# Design review: a minibinder against ThiS

This site on bacterial ThiS, the small sulfur carrier of thiamine biosynthesis, poses a problem of mixed chemistry. Its strands and loops set valine, leucine and isoleucine side chains right beside glutamates. Covering nonpolar surface is generally favorable, but stripping water from a carboxylate is costly, and a binder here has to contend with both.

The target sequence is: MVVNGKEITGFAGKTVAELLNELKLNQTLVVVEINLEIIPKDHYDIRILQETDKVEIVSVVGGG

The starting design, an 83-residue helical minibinder, is: SRRRERRARRLRARAEDVLERLSRRYGVGYPPAFLRRLEALARRVVEEDDEDDVDAAEARVESYAERLLYAAMGIDPLEALQQ

Backbone model:
Amino acid sequence: MVVNGKEITGFAGKTVAELLNELKLNQTLVVVEINLEIIPKDHYDIRILQETDKVEIVSVVGGG
Amino acid sequence: SRRRERRARRLRARAEDVLERLSRRYGVGYPPAFLRRLEALARRVVEEDDEDDVDAAEARVESYAERLLYAAMGIDPLEALQQ
Repeated sequence: MVVNGKEITGFAGKTVAELLNELKLNQTLVVVEINLEIIPKDHYDIRILQETDKVEIVSVVGGG
Repeated sequence: SRRRERRARRLRARAEDVLERLSRRYGVGYPPAFLRRLEALARRVVEEDDEDDVDAAEARVESYAERLLYAAMGIDPLEALQQ
């Protein structure tokens, strides 16, 4: 599984919410994309990660 | 190739227009990282299907830009359309 361009192991079968918790990220401050599809925030508890997923976590804080 | 690069730039520009229109409509800014995501999608769409339906490709990148902004705002896209 790739997260922000880096390979990470041990998260297949976990939810997006669990991934964010492990990375200590606040899910209200990010947008999660899997395989170029935006994941709605109310799906973070349901979306199961797969070993082949390409995940992008984008901070919505820090505009300019 | 140059043809794919031009198509990707057009798709990205259309998605950027959607982001900008929604940003102005709702008074919400967005980080530069969003533009990098639009670029990545536009390139992927062109790479996946070079000669497919142009209207479908435009709809895909525009829908993605809408979902990106709404997700950042925490607004359900269906609720936003009903307002």

All structures and binding effects described here are computed predictions, and none is an experimental result. Each candidate is made from the best design so far, called the working design, and is compared with it.

## Binder helices 2 and 3 and their flanking loops

The first candidate is P31I+R37L+Y64D. In the starting binder, loop residue P31 rests on target V60. R37, in helix 2, forms salt bridges with target E33 and E56 and lies against V58, while Y64, in helix 3, hydrogen-bonds to target E33 and contacts I38. Under these mutations, predicted binding is far worse, and the starting design stays. The model cannot place the candidate reliably. A plausible reason is that the target's glutamates lose their partners and face a new carboxylate, though the three mutations cannot be separated.

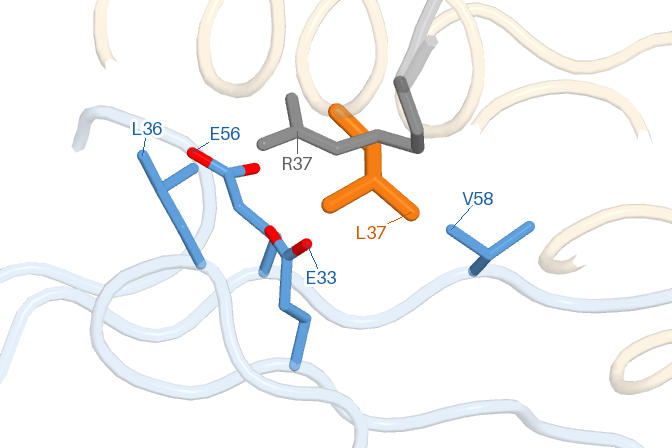
Binder mutation R37L is shown with target E33, L36, E56 and V58, with the old side chain in gray, the new one in orange and target residues in blue. The close-ups each come from a single predicted structure, whose polar contacts are dashed; the text counts only contacts that most of the models share.

L41K+Y64F changes a helix 2 leucine that touches target L36, along with the tyrosine that hydrogen-bonds to target E33. My read on the prediction: probably a gain in affinity, and this becomes the working design. The binder shifts on the target. Its K41 forms a salt bridge with target E37 and a hydrogen bond to the L36 backbone, its F64 lies against target E33, L36 and I38, and its R37 gains packing against E33. The lysine's polar contacts and the ring's nonpolar fit may both contribute, and the tyrosine hydroxyl appears dispensable in this combination.

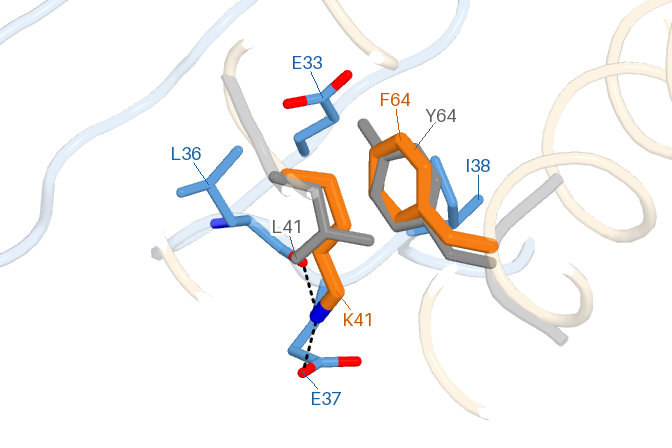
Binder mutations L41K+Y64F are shown with target E33, L36, E37 and I38.

A72W+I75N alters a helix 3 alanine that contacts target V60 and a loop isoleucine with no consistent partner. Within the binder, this change sharply decreases predicted affinity for the target, and it is dropped. No dependable bound arrangement emerges. Tryptophan may be too bulky and rigid for the space beside target V60, although the asparagine could also disturb the binder's loop.

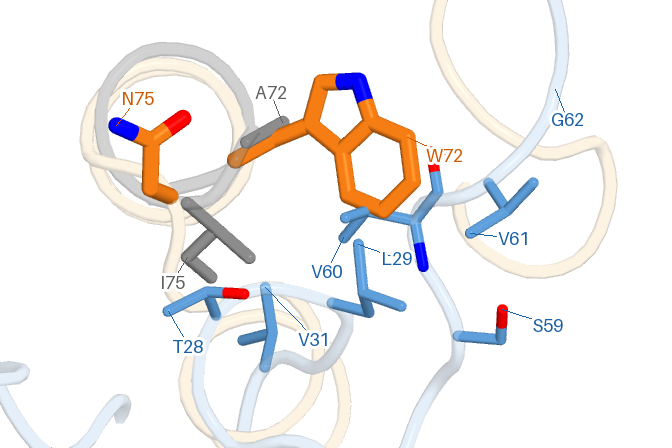
The A72W+I75N variant is laid onto the earlier design's pose, near target residues including L29, V31, S59 and V60.

In A40V+F64V, the helix 2 alanine being replaced only grazes target L36, whereas the phenylalanine spans target E33, L36 and I38. Taken as a whole, this variant is predicted to bind far less tightly than the working design and is set aside. Its placement on ThiS is uncertain. Loss of the ring is the likelier cause, since valine has much less reach, but this pair alone cannot establish that.

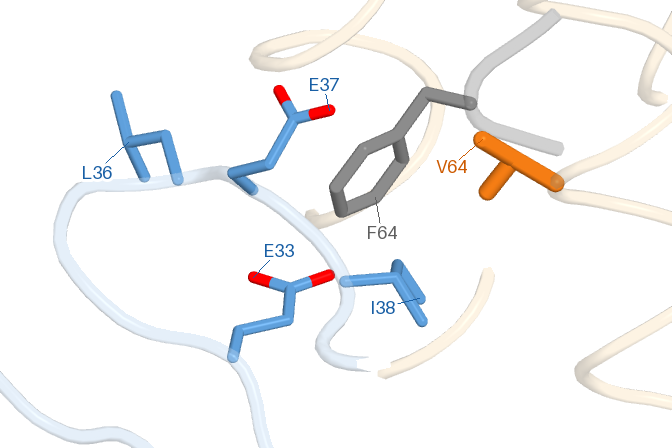
Binder mutation F64V is shown beside target E33, L36, E37 and I38.

R37A+R67H+D76T replaces the arginine paired with target E33 and E56, a helix 3 arginine lying against target I38, and a loop aspartate without a lasting contact. In the model, the combination seems to diminish affinity greatly, so the working design stands. There is no trustworthy complex to inspect. As with the first candidate, the removal of binder R37 and its salt bridges is a natural suspect.

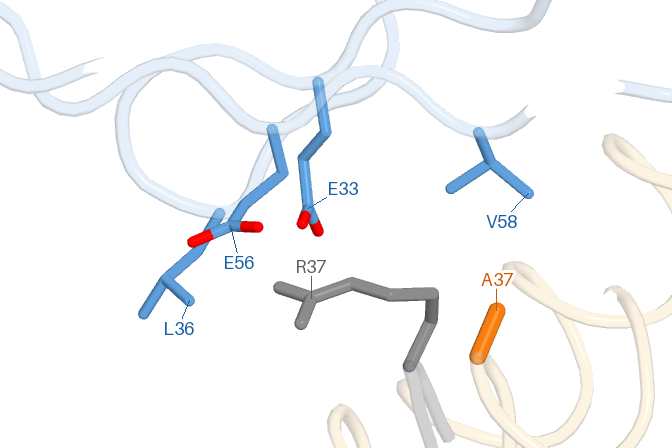
Binder mutation R37A is shown with target E33, L36, E56 and V58.

## Binder helix 3 and the C-terminal segment

R67D reverses the charge of the helix 3 residue that contacts target I38. Under R67D, computed binding is better, and the mutation is carried forward. The aspartate still touches I38. Elsewhere, binder K41 gains packing against target L36, while binder R37 and A72 lose their close packing against target E33 and V60, respectively. No new salt bridge appears, and these small rearrangements do not clearly explain the gain.

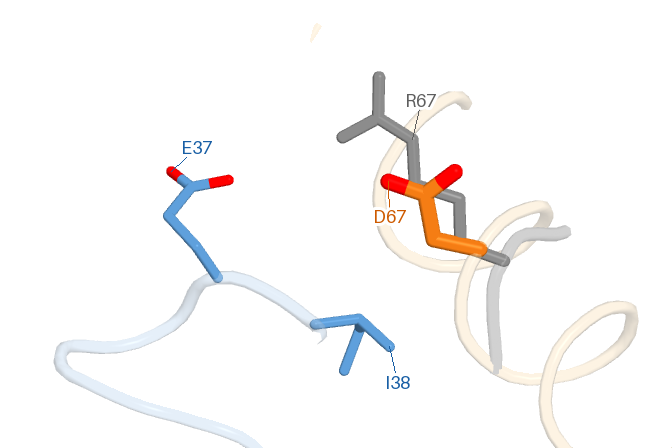
Binder mutation R67D is shown next to target E37 and I38.

A80R puts a long, charged side chain in helix 4, where the alanine touches target V61. My read on the modelled result: probably no real difference, so the working design keeps A80. The arginine finds no stable partner on the target, which suggests that the V61 contact contributes little.

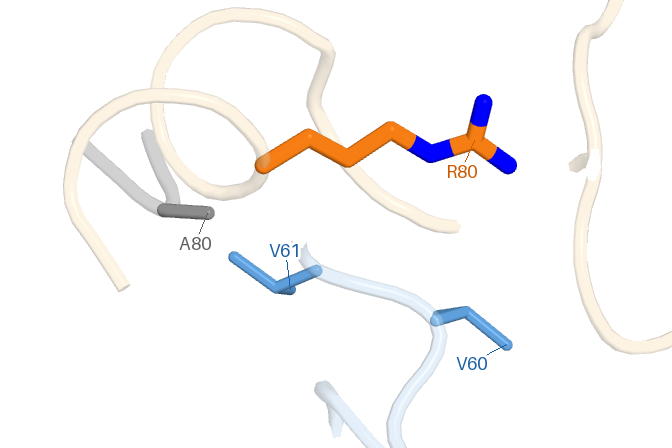
Binder mutation A80R is shown near target V60 and V61, with the old binder laid onto the new pose.

A72M+D76T changes the helix 3 alanine, which now only brushes target V31 and V60, and the loop aspartate, which has no regular contact. Within the binder, this change increases predicted affinity, and both mutations join the working design. M72 settles against target V60, T76 has no steady partner, and binder I75 loses contacts it had by now made with target L29 and V60. A flexible methionine may fill space that alanine leaves open and that tryptophan fits poorly, though a contribution from D76T cannot be excluded.

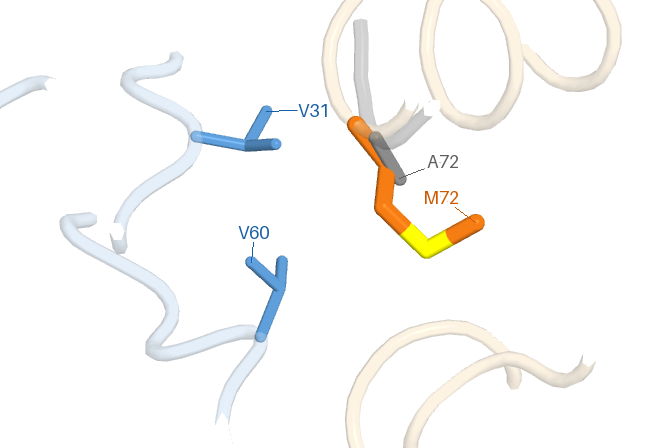
Binder mutation A72M is shown with target V31 and V60.

D67K+M72A makes the residue against target I38 positive again and returns the one against target V60 to alanine. Going by the prediction, this variant may well bind less tightly than the working design, and it is not kept. K67 still touches I38, A72 touches V60, and binder R37 regains packing against target E33. The contacts alone therefore say little. The loss is consistent with a preference for aspartate over a positive residue at position 67, for the larger nonpolar surface of methionine at 72, or for both.

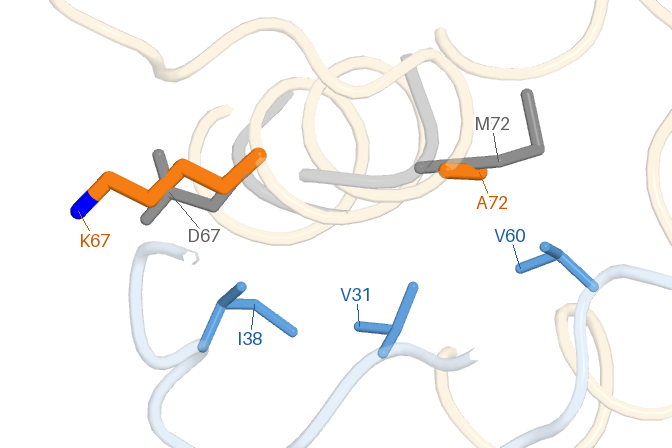
Binder mutations D67K+M72A are shown with target V31, I38 and V60.

F64V, now on its own, replaces the ring that covers target E33, L36 and I38. It seems to diminish modelled affinity severely, and F64 stays. The binder no longer docks in a well-defined way. Here the damage belongs to one mutation, which could also account for the earlier A40V+F64V result. Being nonpolar is apparently not enough at this position, where the reach and broad face of a ring probably matter.

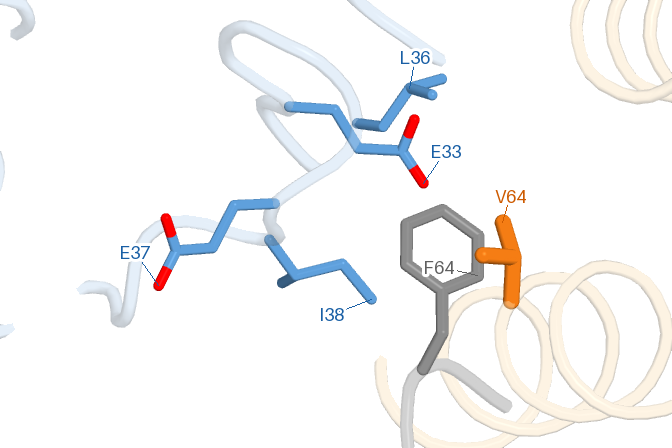
The single binder mutation F64V is shown among target E33, L36, E37 and I38.

## Around the target's L36–P40 loop

A40V+D50P+L81A combines a mutation at the alanine that skims target L36 with two others, in a loop and in helix 4, at residues with no persistent target contact. Under this combination, predicted binding is better, and all three are carried forward. V40 now sits against L36, while P50 and A81 remain unengaged. Binder T76 and P77 also gain contacts with target D42 and P40, respectively. Fuller coverage of L36 is the most direct explanation, but the other mutations could help by adjusting the binder's shape.

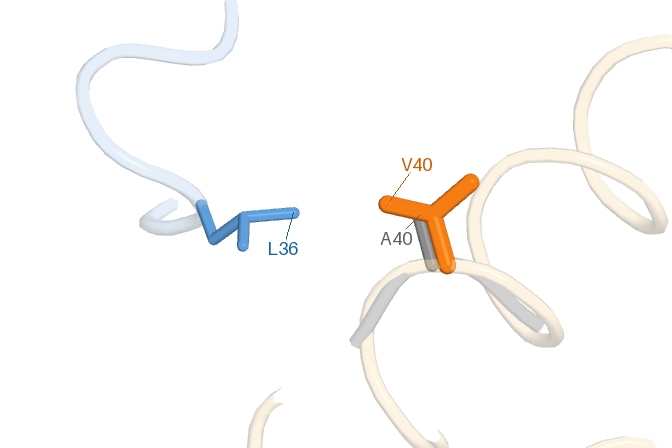
Binder mutation A40V is shown beside target L36.

R37Y+K41Q+P77K alters three contacting residues. Binder R37 pairs with target E33 and E56, binder K41 engages target L36 and E37, and P77 in helix 4 leans on target P40. My read on the computed outcome: probably a large loss in affinity, and the candidate is discarded. The model gives no reliable binding geometry. Tyrosine and glutamine can form hydrogen bonds, but neither offsets a glutamate's charge, which may be the main problem.

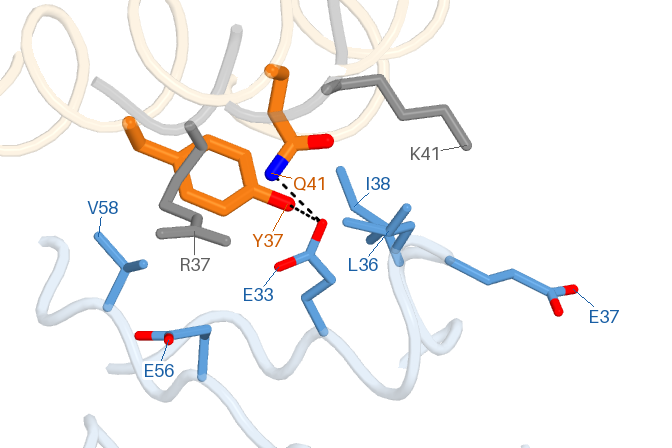
Binder mutations R37Y+K41Q are shown with target residues including E33, L36, E37 and E56.

## Binder helices 1, 3 and 4

S63E+L69I changes two helix 3 residues, neither in sustained contact with ThiS. Within the binder, this change does not appreciably alter predicted affinity, and it is not adopted. E63 and I69 also stay clear of the target, which probably explains why they are tolerated so near the binder's F64 and L68.

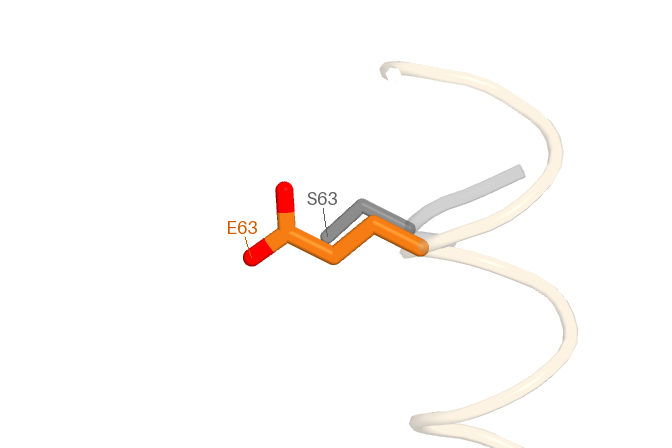
Binder mutation S63E is shown, with no target residue close enough to draw.

E5R+E58A replaces glutamates in helices 1 and 3 that have no regular target partner. In the model, this variant may well bind as tightly as the working design, which is retained. Neither new residue engages the target. Making the binder more positive overall appears to offer little when the charge is not placed against the site's glutamates.

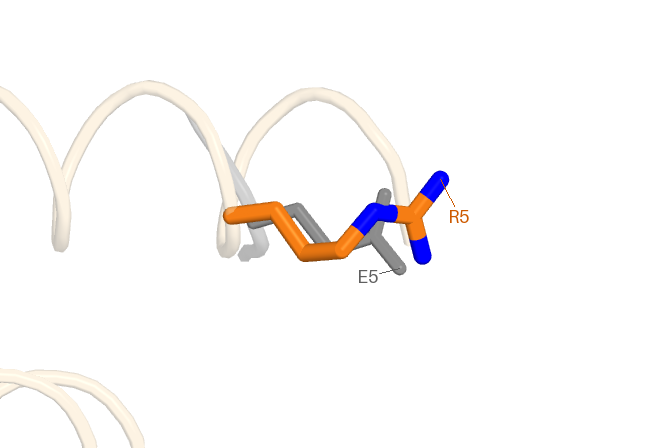
Binder mutation E5R is shown, with no target residue within drawing range.

L78E puts a carboxylate in helix 4, in place of a leucine that makes no lasting contact with ThiS. It seems to leave predicted affinity intact, and the working design is unchanged. The glutamate finds no partner either, so the interface is probably indifferent to this swap.

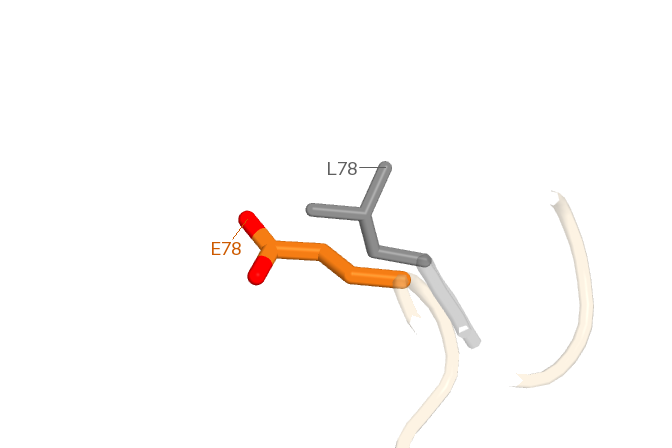
Binder mutation L78E is shown without target residues, as none is near enough.

R2L+R4K replaces two arginines at the start of helix 1, both without stable target contacts. Under these mutations, computed binding is essentially unaffected, and neither is kept. L2 and K4 likewise form no contacts, presumably because this end of the helix lies away from the site.

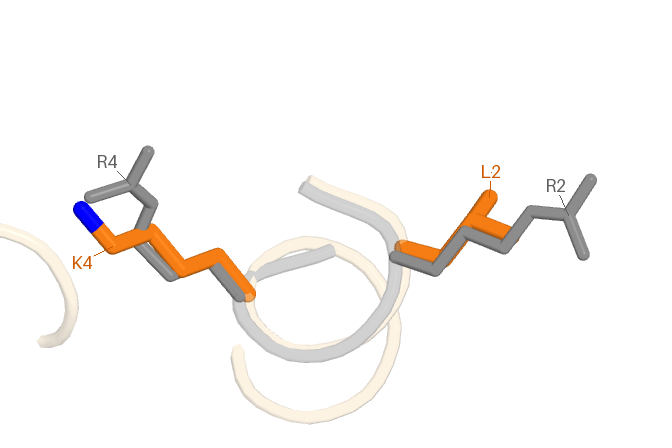
Binder mutations R2L+R4K are shown, with the target too distant to draw.

## Binder helix 2 and the target's glutamates

R37Q+K41R neutralizes the residue that bridges target E33 and E56, and substitutes arginine for the lysine that engages target L36 and E37. My read on the prediction: probably a steep loss in affinity, so the working design holds. No credible docked structure results. A positive charge at binder position 41 apparently cannot make up for losing R37, although arginine may also be a poor replacement for the lysine.

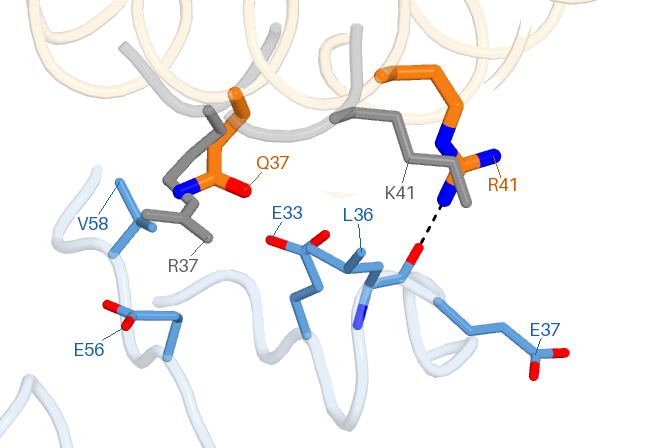
Binder mutations R37Q+K41R are shown with target E33, L36, E37, E56 and V58.

K41V+P77E replaces the lysine that pairs with target E37 and hydrogen-bonds to the L36 backbone, together with the proline against target P40. Within the binder, this change greatly decreases predicted affinity, and it is rejected. V41 hardly reaches L36, E77 has no consistent partner, and binder V40 loses its L36 contact too. The short valine probably lets go of the target's loop, though P77E may share the blame.

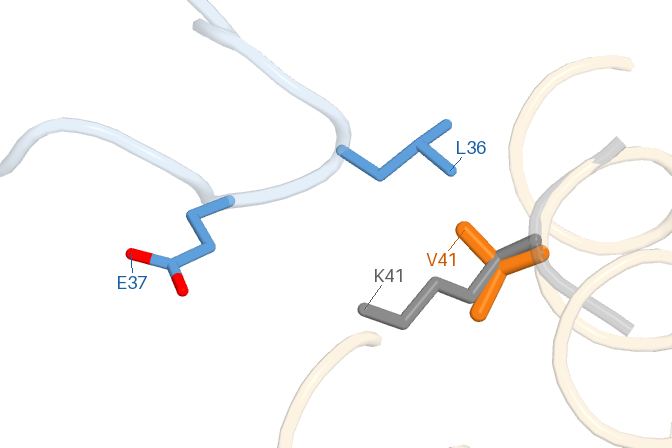
Binder mutation K41V is shown beside target L36 and E37.

## The whole interface

The best design overall is the working design established by A40V+D50P+L81A. Relative to the start it carries A40V+L41K+D50P+Y64F+R67D+A72M+D76T+L81A, and it is predicted to bind far better, with a confidently modelled interface.

Its sequence is: SRRRERRARRLRARAEDVLERLSRRYGVGYPPAFLRRLEVKARRVVEEDPEDDVDAAEARVESFAEDLLYAMMGITPLEAAQQ

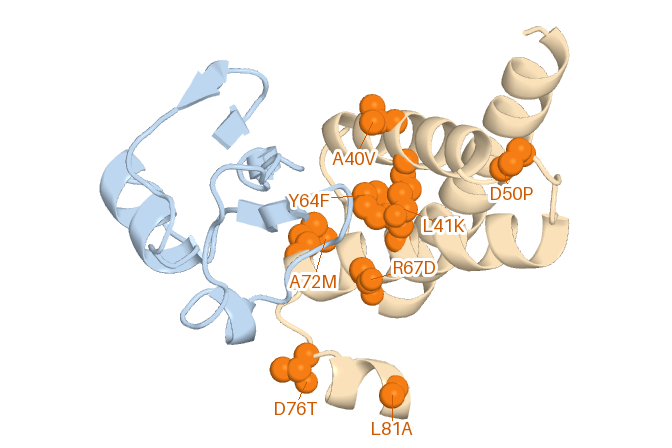
The whole final complex is shown with the target in pale blue, the binder in pale orange and the side chains that differ from the start as orange spheres.

The predictions favor positive charges placed directly against the target's glutamates: arginine at binder position 37 for E33 and E56, and lysine at binder position 41 for E37 and the L36 backbone. Every candidate that replaces either residue fares far worse, although each also carries other mutations. They also favor an aromatic ring at binder position 64, here phenylalanine, across target E33, L36 and I38.

Around this center, the favored contacts are mostly nonpolar. Binder P31, F34, A71 and M72 cover the target's V31, V58 and V60 patch, binder V40 and R44 lie against target L36, and binder L68 meets target I38. Support for V40 and M72 comes only from combined mutations, and F34, R44, L68 and A71 are untested. At binder position 67, aspartate is preferred to arginine for reasons the contacts leave open.

The predictions argue against shrinking binder F64 to valine, against neutral residues in place of binder R37 or K41 and, more tentatively, against tryptophan at position 72. They give no reason to add positive charge away from the interface.